Antibody variants against a DUF2188 domain-containing protein

The target is a DUF2188 domain-containing protein: MTKKNVHVVKSKSGDEWSVKTENSQKAYRNVSTQQEAIEIGKNVAKNNSSELLIHGVNGKIREKNSYGNDNNPPRG

The starting antibody Fv, numbered sequentially along each chain: VH: EVQLVQSGAEVKKPGSSVKVSCKASGYTFTDYQIHWVRQAPGQGLEWIGEIYPDEDFTNYNQKFKDRATLTVDKSTSTAYMELSSLRSEDTAVYYCARLKGPSYRGLALAIWGQGTLVTVSS VL: DIQMTQSPSSVSASVGDRVTITCKASQGISKKLAWYQQKPGKSPKLLIYAGNTLQSGVPSRFSDSGSGTDFTLTISSLQPEDFATYFCQQSRLFPLTFGGGTKVEIK

Predicted structure:
Amino acid sequence: MTKKNVHVVKSKSGDEWSVKTENSQKAYRNVSTQQEAIEIGKNVAKNNSSELLIHGVNGKIREKNSYGNDNNPPRG
Amino acid sequence: EVQLVQSGAEVKKPGSSVKVSCKASGYTFTDYQIHWVRQAPGQGLEWIGEIYPDEDFTNYNQKFKDRATLTVDKSTSTAYMELSSLRSEDTAVYYCARLKGPSYRGLALAIWGQGTLVTVSS
Amino acid sequence: DIQMTQSPSSVSASVGDRVTITCKASQGISKKLAWYQQKPGKSPKLLIYAGNTLQSGVPSRFSDSGSGTDFTLTISSLQPEDFATYFCQQSRLFPLTFGGGTKVEIK
């Protein structure tokens, strides 16, 4: 069973935010706001004990939160 | 047309395992997640988990994480759900289902297999 | 987990009646809701998704409304083929969760 990190990125259209698994070219979910995408991404990352990587509008990673098996709150 | 065809009904003893198959046809198997959902007699629907065949990514309902295993065989376009350490309360119809679209905004299960009855009894 | 509370659990109705079924989420789900119809011995059938989009081939007498936590499925004029059990399902967060179902029975 492979743990995969979760990314929140601006969609290709630029109109939405995408939640996607690491190295996937396909969005798992598209939503209208970054905040909604972060909430979904956090839920998926926590469920898979993986990391959530939040990208800015320029595509660069701005925040990384770990939900690995430490049971601690994520650290930015 | 898009179809999901499941294996036949099974009768199992407590403590054993069951592996249900779900053969997909009519679409590109690796483009869509397969979801697994069960329905106990007289009860509602319960999500077990999902698998994305192209990347072998799995996401489980925590209730089943220790006992359920989702796999695929890409060469036969077939998904599998294995449930171990069976108990009588695992008696249910097990469904595989596919999303409406590969990048769809909501997780709407548009295509369903016919269901596989698994009966757990001594 | 997001709990989906569906009511009523059953309703007796006649052909031509207006039937409403409610579904309440334990937290906001941003219209990430689907409705399914299930007849005895059959798989669920998708009726409505994304909170307001009718699945292809589903009659226009089916509609839904609501937002946030409160959603309603309406059958404007019940037909003989509509006697079935109906489920809501949220897709906002994992695990995906379903309402307990509403059985629509002939009076």
């Amino acid at each position: 069973m492979t743990k995969k990190n979760v990314h929140v990125v601006k969609s290709k259209s630029g109109d939405e935010w995408s939640v996607k698994t690491e190295n996937s070219q396909k969005a798992y979910r598209n939503v209208s706001t970054q905040q909604e995408a972060i909430e979904i991404g956090k839920n998926v990352a926590k469920n898979n004990s993986s990391e959530l990587l939040i990208h800015g509008v320029n595509g660069k990673i701005r925040e990384k939160n770990s939900y690995g098996n430490d049971n601690n709150p994520p650290r930015g | 047309e898009v179809q999901l065809v499941q294996s036949g009904a099974e009768v199992k003893k407590p403590g054993s395992s069951v592996k249900v198959s779900c053969k997909a046809s009519g679409y590109t198997f690796t483009d869509y997640q397969i979801h697994w959902v069960r329905q106990a007699p007289g009860q509602g629907l319960e999500w077990i988990g999902e698998i994305y065949p192209d990347e072998d990514f799995t996401n489980y309902n925590q209730k089943f994480k220790d006992r359920a295993t989702l796999t695929v065989d890409k060469s036969t376009s077939t998904a599998y759900m294995e449930l171990s350490s069976l108990r009588s309360e695992d008696t249910a119809v097990y469904y595989c289902a596919r999303l409406k679209g590969p990048s769809y905004r909501g997780l709407a299960l548009a295509i369903w297999g016919q269901g596989t009855l698994v009966t757990v009894s001594s | 987990d997001i709990q989906m509370t569906q009511s009523p659990s059953s309703v007796s109705a006649s052909v031509g009646d207006r039937v409403t079924i409610t579904c309440k989420a334990s937290q906001g789900i941003s219209k990430k809701l689907a409705w399914y119809q299930q007849k005895p011995g059959k798989s669920p059938k998708l009726l409505i998704y994304a909170g307001n989009t009718l699945q292809s081939g589903v009659p226009s007498r089916f509609s839904d409304s609501g937002s946030g936590t409160d959603f309603t499925l309406t059958i404007s004029s019940l037909q003989p083929e509509d006697f079935a059990t109906y489920f809501c399902q949220q897709s906002r967060l994992f695990p995906l969760t379903f309402g307990g179902g509403t059985k629509v029975e002939i009076k």

All structures and effects on binding here are computed predictions, not measurements.

Q: The first round puts valine in place of heavy-chain Leu107, which rests against target Arg29, and glycine in place of light-chain Arg92, which forms salt bridges with target Glu36 and Glu39. Is binding tightened or loosened?

A: Loosened, by the look of the prediction, and no reliable pose emerges. Both side chains shrink, probably giving up packing and charge pairing. The start remains the working design.

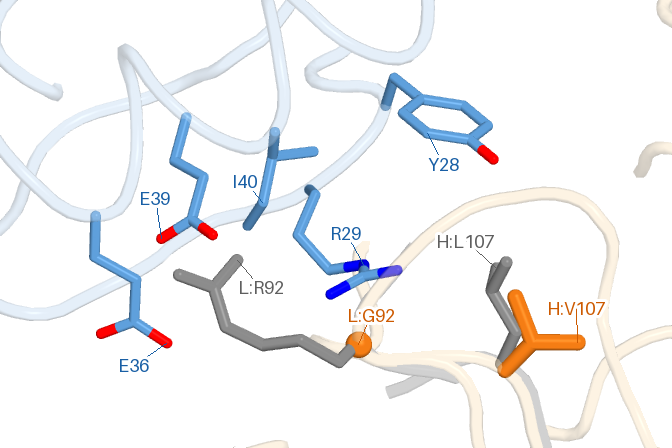
Light-chain Arg92 to glycine and heavy-chain Leu107 to valine, overlaid on the earlier pose, with old side chains gray, new ones orange, and target residues including Arg29, Glu36 and Glu39 blue. Throughout, dashed lines are the polar contacts of just the one model drawn; some don't hold up in repeat predictions, and the text doesn't count them.

Q: Glycine goes in place of heavy-chain Gln33, which grazes target Tyr28, and serine in place of heavy-chain Asn59, which hydrogen-bonds to target Asn47. True or false: the variant binds less well than the working design.

A: True, as modelled, and its placement is uncertain. Serine may be too short to reach target Asn47, or glycine may slacken its loop.

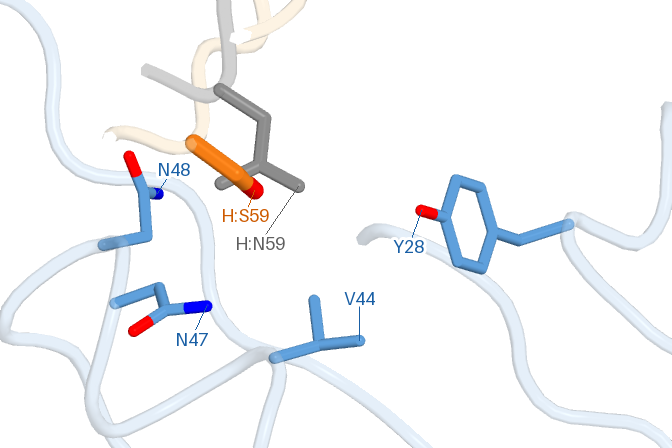
Serine in place of heavy-chain Asn59, near target Asn47 and Asn48.

Q: Take glycine in place of light-chain Lys32 and phenylalanine in place of light-chain Arg92. Both old residues pair with target Glu36, and the arginine also with Glu39. Does this improve binding, or is it a liability?

A: It improves predicted binding, and both mutations enter the working design. Gly32 makes no lasting contact, but Phe92 lies against target Glu36, Glu39 and Ile40 and makes a backbone hydrogen bond to target Arg29. Covering this helix may be worth more than salt bridges, which compete with water.

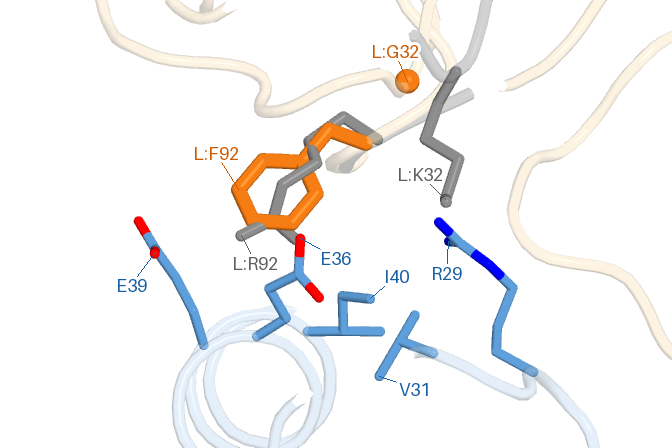
Light-chain Arg92 to phenylalanine and Lys32 to glycine, near target Arg29, Glu36, Glu39 and Ile40.

Q: Next comes arginine in place of heavy-chain Ser103, which brushes target Ala27 and Asn30, with phenylalanine in place of light-chain Leu93, which sits against target Glu39, Ile40 and Asn43. Does binding tighten or loosen?

A: It is predicted to loosen, with no dependable pose, so neither stays. Either larger side chain might crowd the interface.

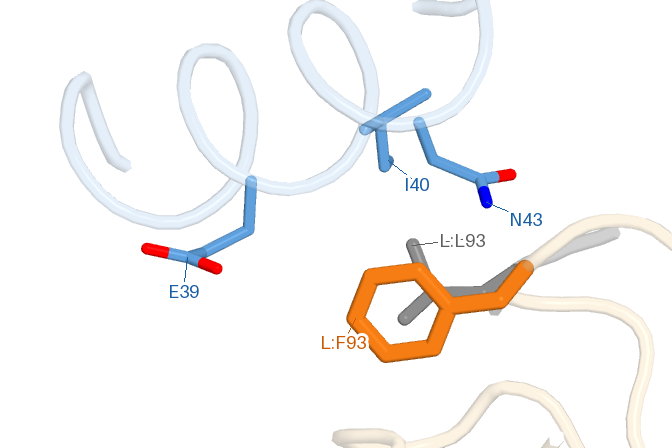
Phenylalanine in place of light-chain Leu93, near target Glu39, Ile40 and Asn43.

Q: Valine goes in place of heavy-chain Phe57, which contacts target Thr21 and Asn48, and asparagine in place of light-chain Leu93 on the target helix. True or false: binding falls below the working design's.

A: True, far below in the prediction, and the pair is dropped. There is no trustworthy complex to inspect, but losing two hydrophobic contacts is a plausible cause.

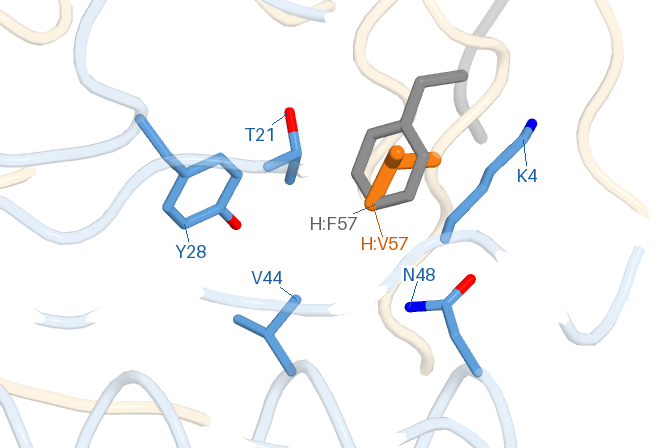
Valine in place of heavy-chain Phe57, near target Thr21, Val44 and Asn48.

Q: Consider arginine in place of light-chain Ser30, which hydrogen-bonds to target Glu36, and glutamine in place of light-chain Leu93, which covers target Ile40 and its neighbours. An improvement or a liability?

A: A large predicted liability, so neither is kept. The antibody finds no settled position. As in the previous round, a polar amide may substitute poorly for leucine, though arginine could share the blame.

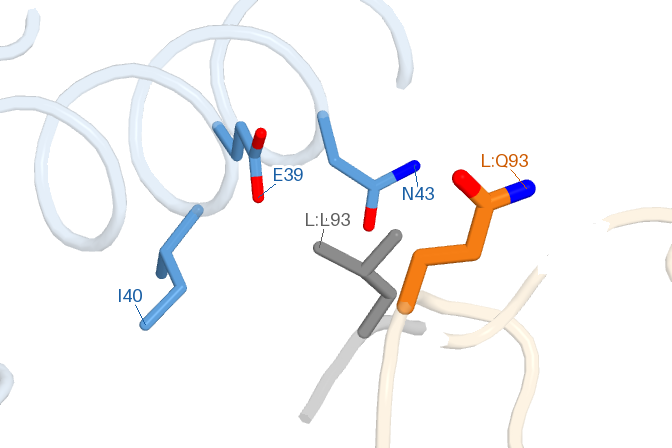
Glutamine in place of light-chain Leu93, near target Glu39, Ile40 and Asn43.

Q: The same two helix contacts change again, with glycine in place of light-chain Ser30 and valine in place of light-chain Leu93. Is binding tightened or loosened?

A: Loosened, as computed, and both are discarded. The pose is unclear, but glycine lacks serine's hydroxyl, and valine, though hydrophobic, may lack leucine's reach.

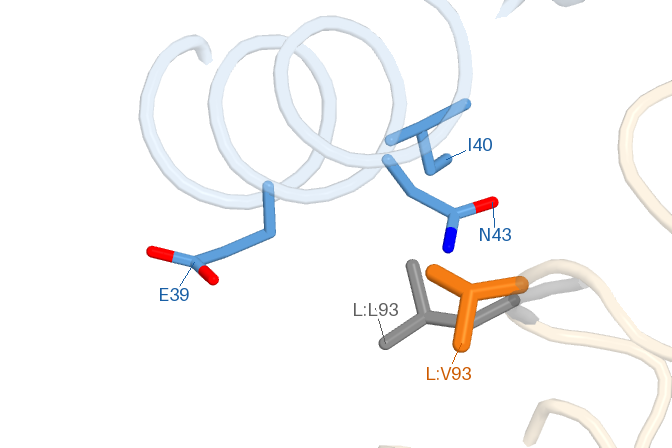
Valine in place of light-chain Leu93, near target Glu39, Ile40 and Asn43.

Q: Aspartate goes in place of both heavy-chain Tyr52, which skims target Lys26, and light-chain Phe92, which covers target Glu36, Glu39 and Ile40. True or false: the antibody no longer binds as well.

A: True; predicted binding is far weaker, without a credible pose, and the working design stands. Two rings are lost, and the target glutamates would probably repel light-chain Asp92.

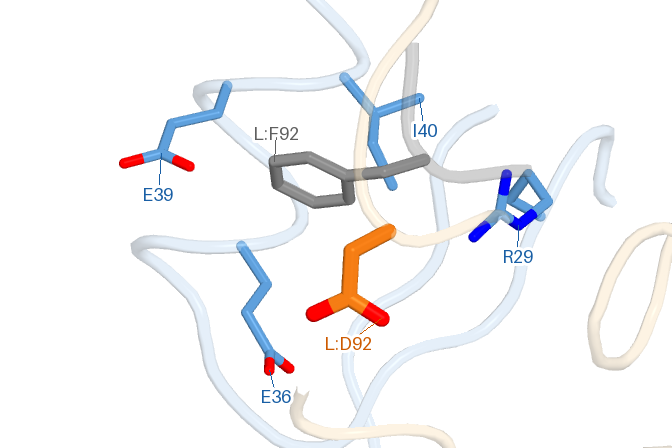
Aspartate in place of light-chain Phe92, near target Glu36, Glu39 and Ile40.

Q: This round puts tyrosine in place of both light-chain Ser30, hydrogen-bonded to target Glu36, and light-chain Gly32, which has no steady partner. Does that help binding or hurt it?

A: It helps in the prediction, and both are carried forward. Tyr30 lies against target Glu36 and Glu39, hydrogen-bonding to Glu39, while Tyr32 meets target Val31 and Glu36, hydrogen-bonding to Glu36. Light-chain Leu93 loses touch with target Glu39. Tyrosine seems suited here because its ring covers surface while its hydroxyl satisfies a carboxylate.

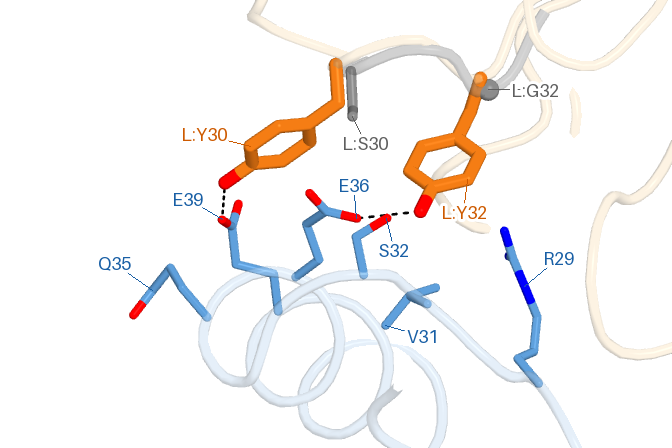
Tyrosines in place of light-chain Ser30 and Gly32, near target Val31, Glu36 and Glu39.

Q: Tryptophan goes in place of heavy-chain Tyr104, in faint contact with target Tyr28, Arg29 and Asn30, and threonine in place of light-chain Leu93, against target Ile40 and Asn43. Tighter or looser?

A: Looser, by prediction, so neither stays. Thr93 keeps leucine's partners, Trp104 makes a backbone hydrogen bond to target Arg29, and heavy-chain Ser103 gains a bond to target Ala27's backbone. These contacts do not explain the loss, though threonine offers less hydrophobic surface.

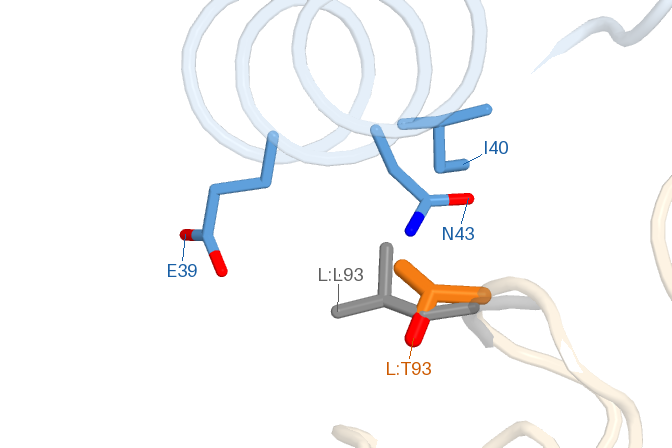
Threonine in place of light-chain Leu93, near target Ile40 and Asn43.

Q: Serine returns in place of light-chain Tyr30, which covers target Glu36 and Glu39, with threonine in place of light-chain Phe94, which touches target Tyr28 and bonds through its backbone to Asn43. True or false: binding weakens.

A: False; it is modelled as about equal, and the working design is unchanged. Ser30 hydrogen-bonds to target Glu36, and Thr94 adds a side-chain bond to target Asn43. These may offset lost packing, including that of heavy-chain Phe57 against target Lys4 and Asn48.

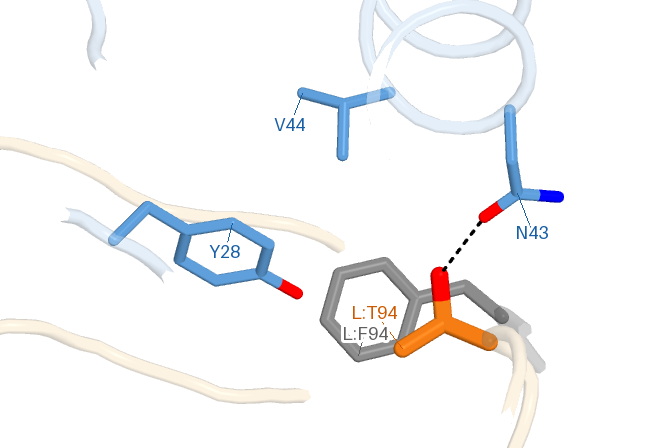
Threonine in place of light-chain Phe94, near target Tyr28 and Asn43.

Q: Take serine in place of heavy-chain Asp31, salt-bridged to target Lys26, and alanine in place of heavy-chain Glu55, hydrogen-bonded to target Lys4, Thr21 and Ser24. An improvement or a liability?

A: Neither; the pair is predicted to be neutral and is not adopted. Ser31 hydrogen-bonds to target Lys26, and Ala55 keeps only the backbone bond to target Lys4. Both acidic side chains appear dispensable.

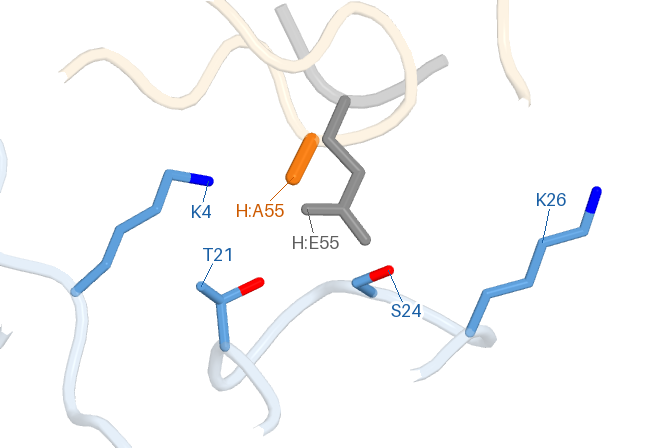
Alanine in place of heavy-chain Glu55, near target Lys4, Thr21 and Ser24.

Q: Glycine goes in place of heavy-chain Tyr104, which grazes target Tyr28 through Asn30, and phenylalanine in place of heavy-chain Leu107, against target Arg29. Is binding tightened or loosened?

A: Tightened, by the look of the prediction, and both join the working design. Phe107 rests on target Arg29, while Gly104 makes little contact. Heavy-chain Gln33 and Ser103 gain hydrogen bonds to target Tyr28 and Asn30 respectively, and heavy-chain Asp54 settles against target Lys26. A ring may suit arginine's flat end, and glycine may let the loop fit closer, but their effects cannot be separated.

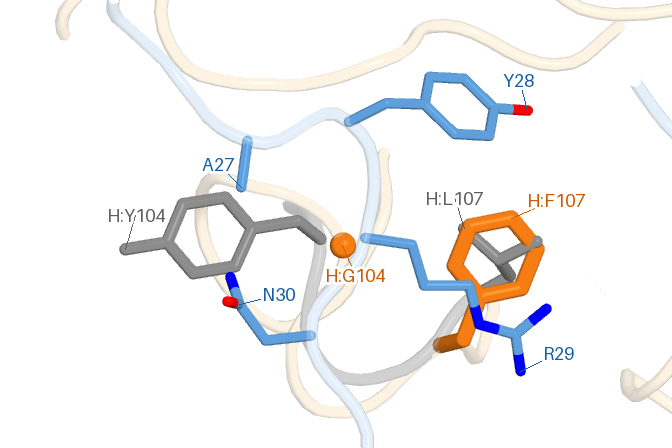
Heavy-chain Tyr104 to glycine and Leu107 to phenylalanine, near target Tyr28, Arg29 and Asn30.

Q: Leucine returns in place of heavy-chain Phe107, on target Arg29, with arginine in place of light-chain Tyr30, which now contacts target Gln35, Glu36 and Glu39. True or false: this binds less well.

A: True, as computed, so neither is kept. Leu107 still meets target Arg29, and Arg30 touches target Glu36 and salt-bridges Glu39. However, the hydrogen bonds to target Gln35 and Asn30 disappear, as does heavy-chain Asp54's salt bridge to target Lys26. The new charge pair apparently cannot compensate.

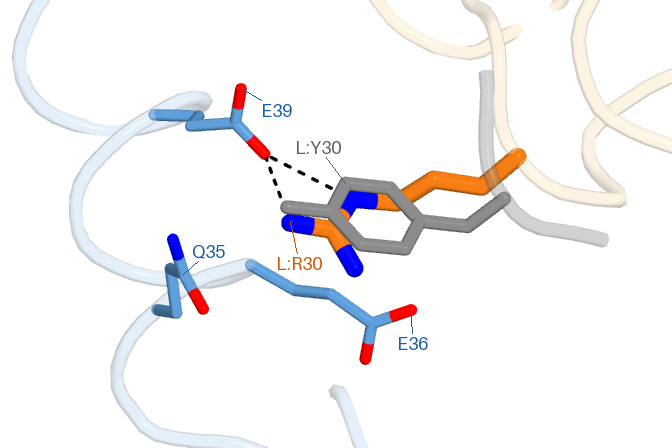
Arginine in place of light-chain Tyr30, near target Gln35, Glu36 and Glu39.

Q: Consider tyrosine in place of heavy-chain Phe57 and aspartate in place of light-chain Phe94. Both old rings contact target Tyr28 and Val44, and the first also reaches Lys4, Thr21 and Asn48. Does binding improve or suffer?

A: Neither, in the prediction, and the working design stands. Tyr57 retains target Thr21, Tyr28 and Val44, while Asp94 hydrogen-bonds to target Tyr28 and keeps the backbone bond to Asn43. Polar bonding may again replace the light-chain ring's packing.

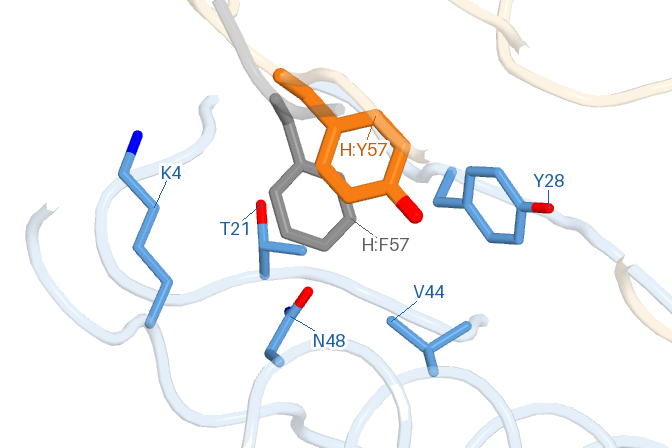
Tyrosine in place of heavy-chain Phe57, near target Thr21, Tyr28 and Val44.

Q: Glutamine goes in place of light-chain Tyr30, which engages target Gln35, Glu36 and Glu39, and arginine in place of light-chain Tyr32, on target Val31 and Glu36. Tightened or loosened?

A: Greatly loosened, as modelled, and both are dropped. Gln30 only leans on target Glu36, with which Arg32 forms a salt bridge. That probably repays little of the rings' broader coverage.

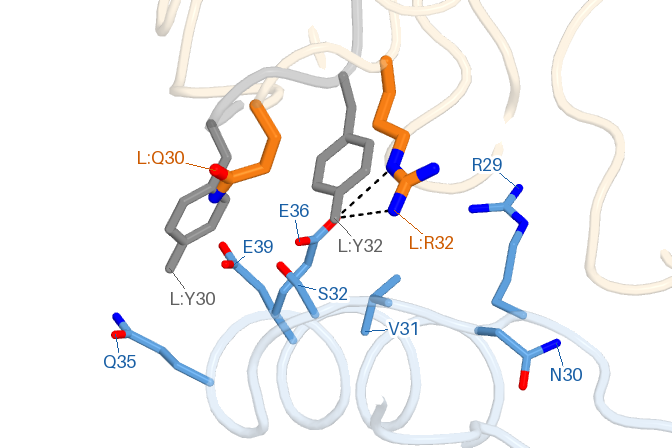
Light-chain Tyr30 to glutamine and Tyr32 to arginine, near target Val31, Gln35, Glu36 and Glu39.

The best design overall, predicted to bind far better than the start, carries heavy-chain Gly104 and Phe107 with light-chain Tyr30, Tyr32 and Phe92: VH: EVQLVQSGAEVKKPGSSVKVSCKASGYTFTDYQIHWVRQAPGQGLEWIGEIYPDEDFTNYNQKFKDRATLTVDKSTSTAYMELSSLRSEDTAVYYCARLKGPSGRGFALAIWGQGTLVTVSS VL: DIQMTQSPSSVSASVGDRVTITCKASQGIYKYLAWYQQKPGKSPKLLIYAGNTLQSGVPSRFSDSGSGTDFTLTISSLQPEDFATYFCQQSFLFPLTFGGGTKVEIK

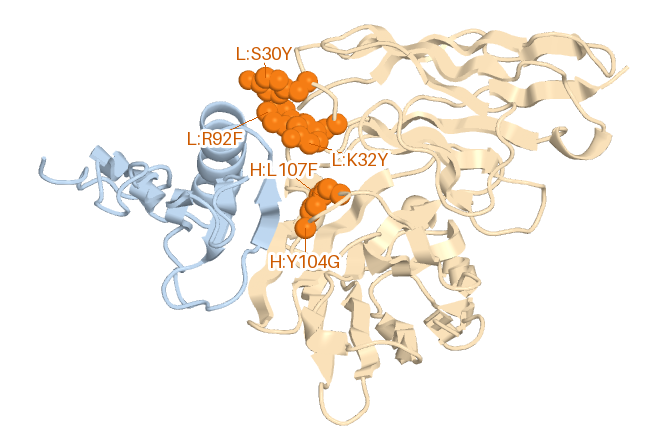
The final complex, with the target pale blue, the antibody pale orange and side chains that differ from the start as orange spheres.

Because mutations come in pairs, preferences at single positions are inferences. The predictions favor aromatic cover over target Glu36, Glu39 and Ile40, supplied by light-chain Phe92, Tyr32 and, less strictly, Tyr30, with leucine beside them at light-chain 93. In the heavy chain they favor Phe107 against target Arg29 together with Gly104, and phenylalanine or tyrosine at position 57.

Heavy-chain 31 and 55 and light-chain 94 appear more tolerant, the latter two keeping their backbone bonds when the side chain changes. The predictions disfavor replacing light-chain Leu93, putting an acid at light-chain 92, and trading rings for positive charges merely because the target helix is acidic.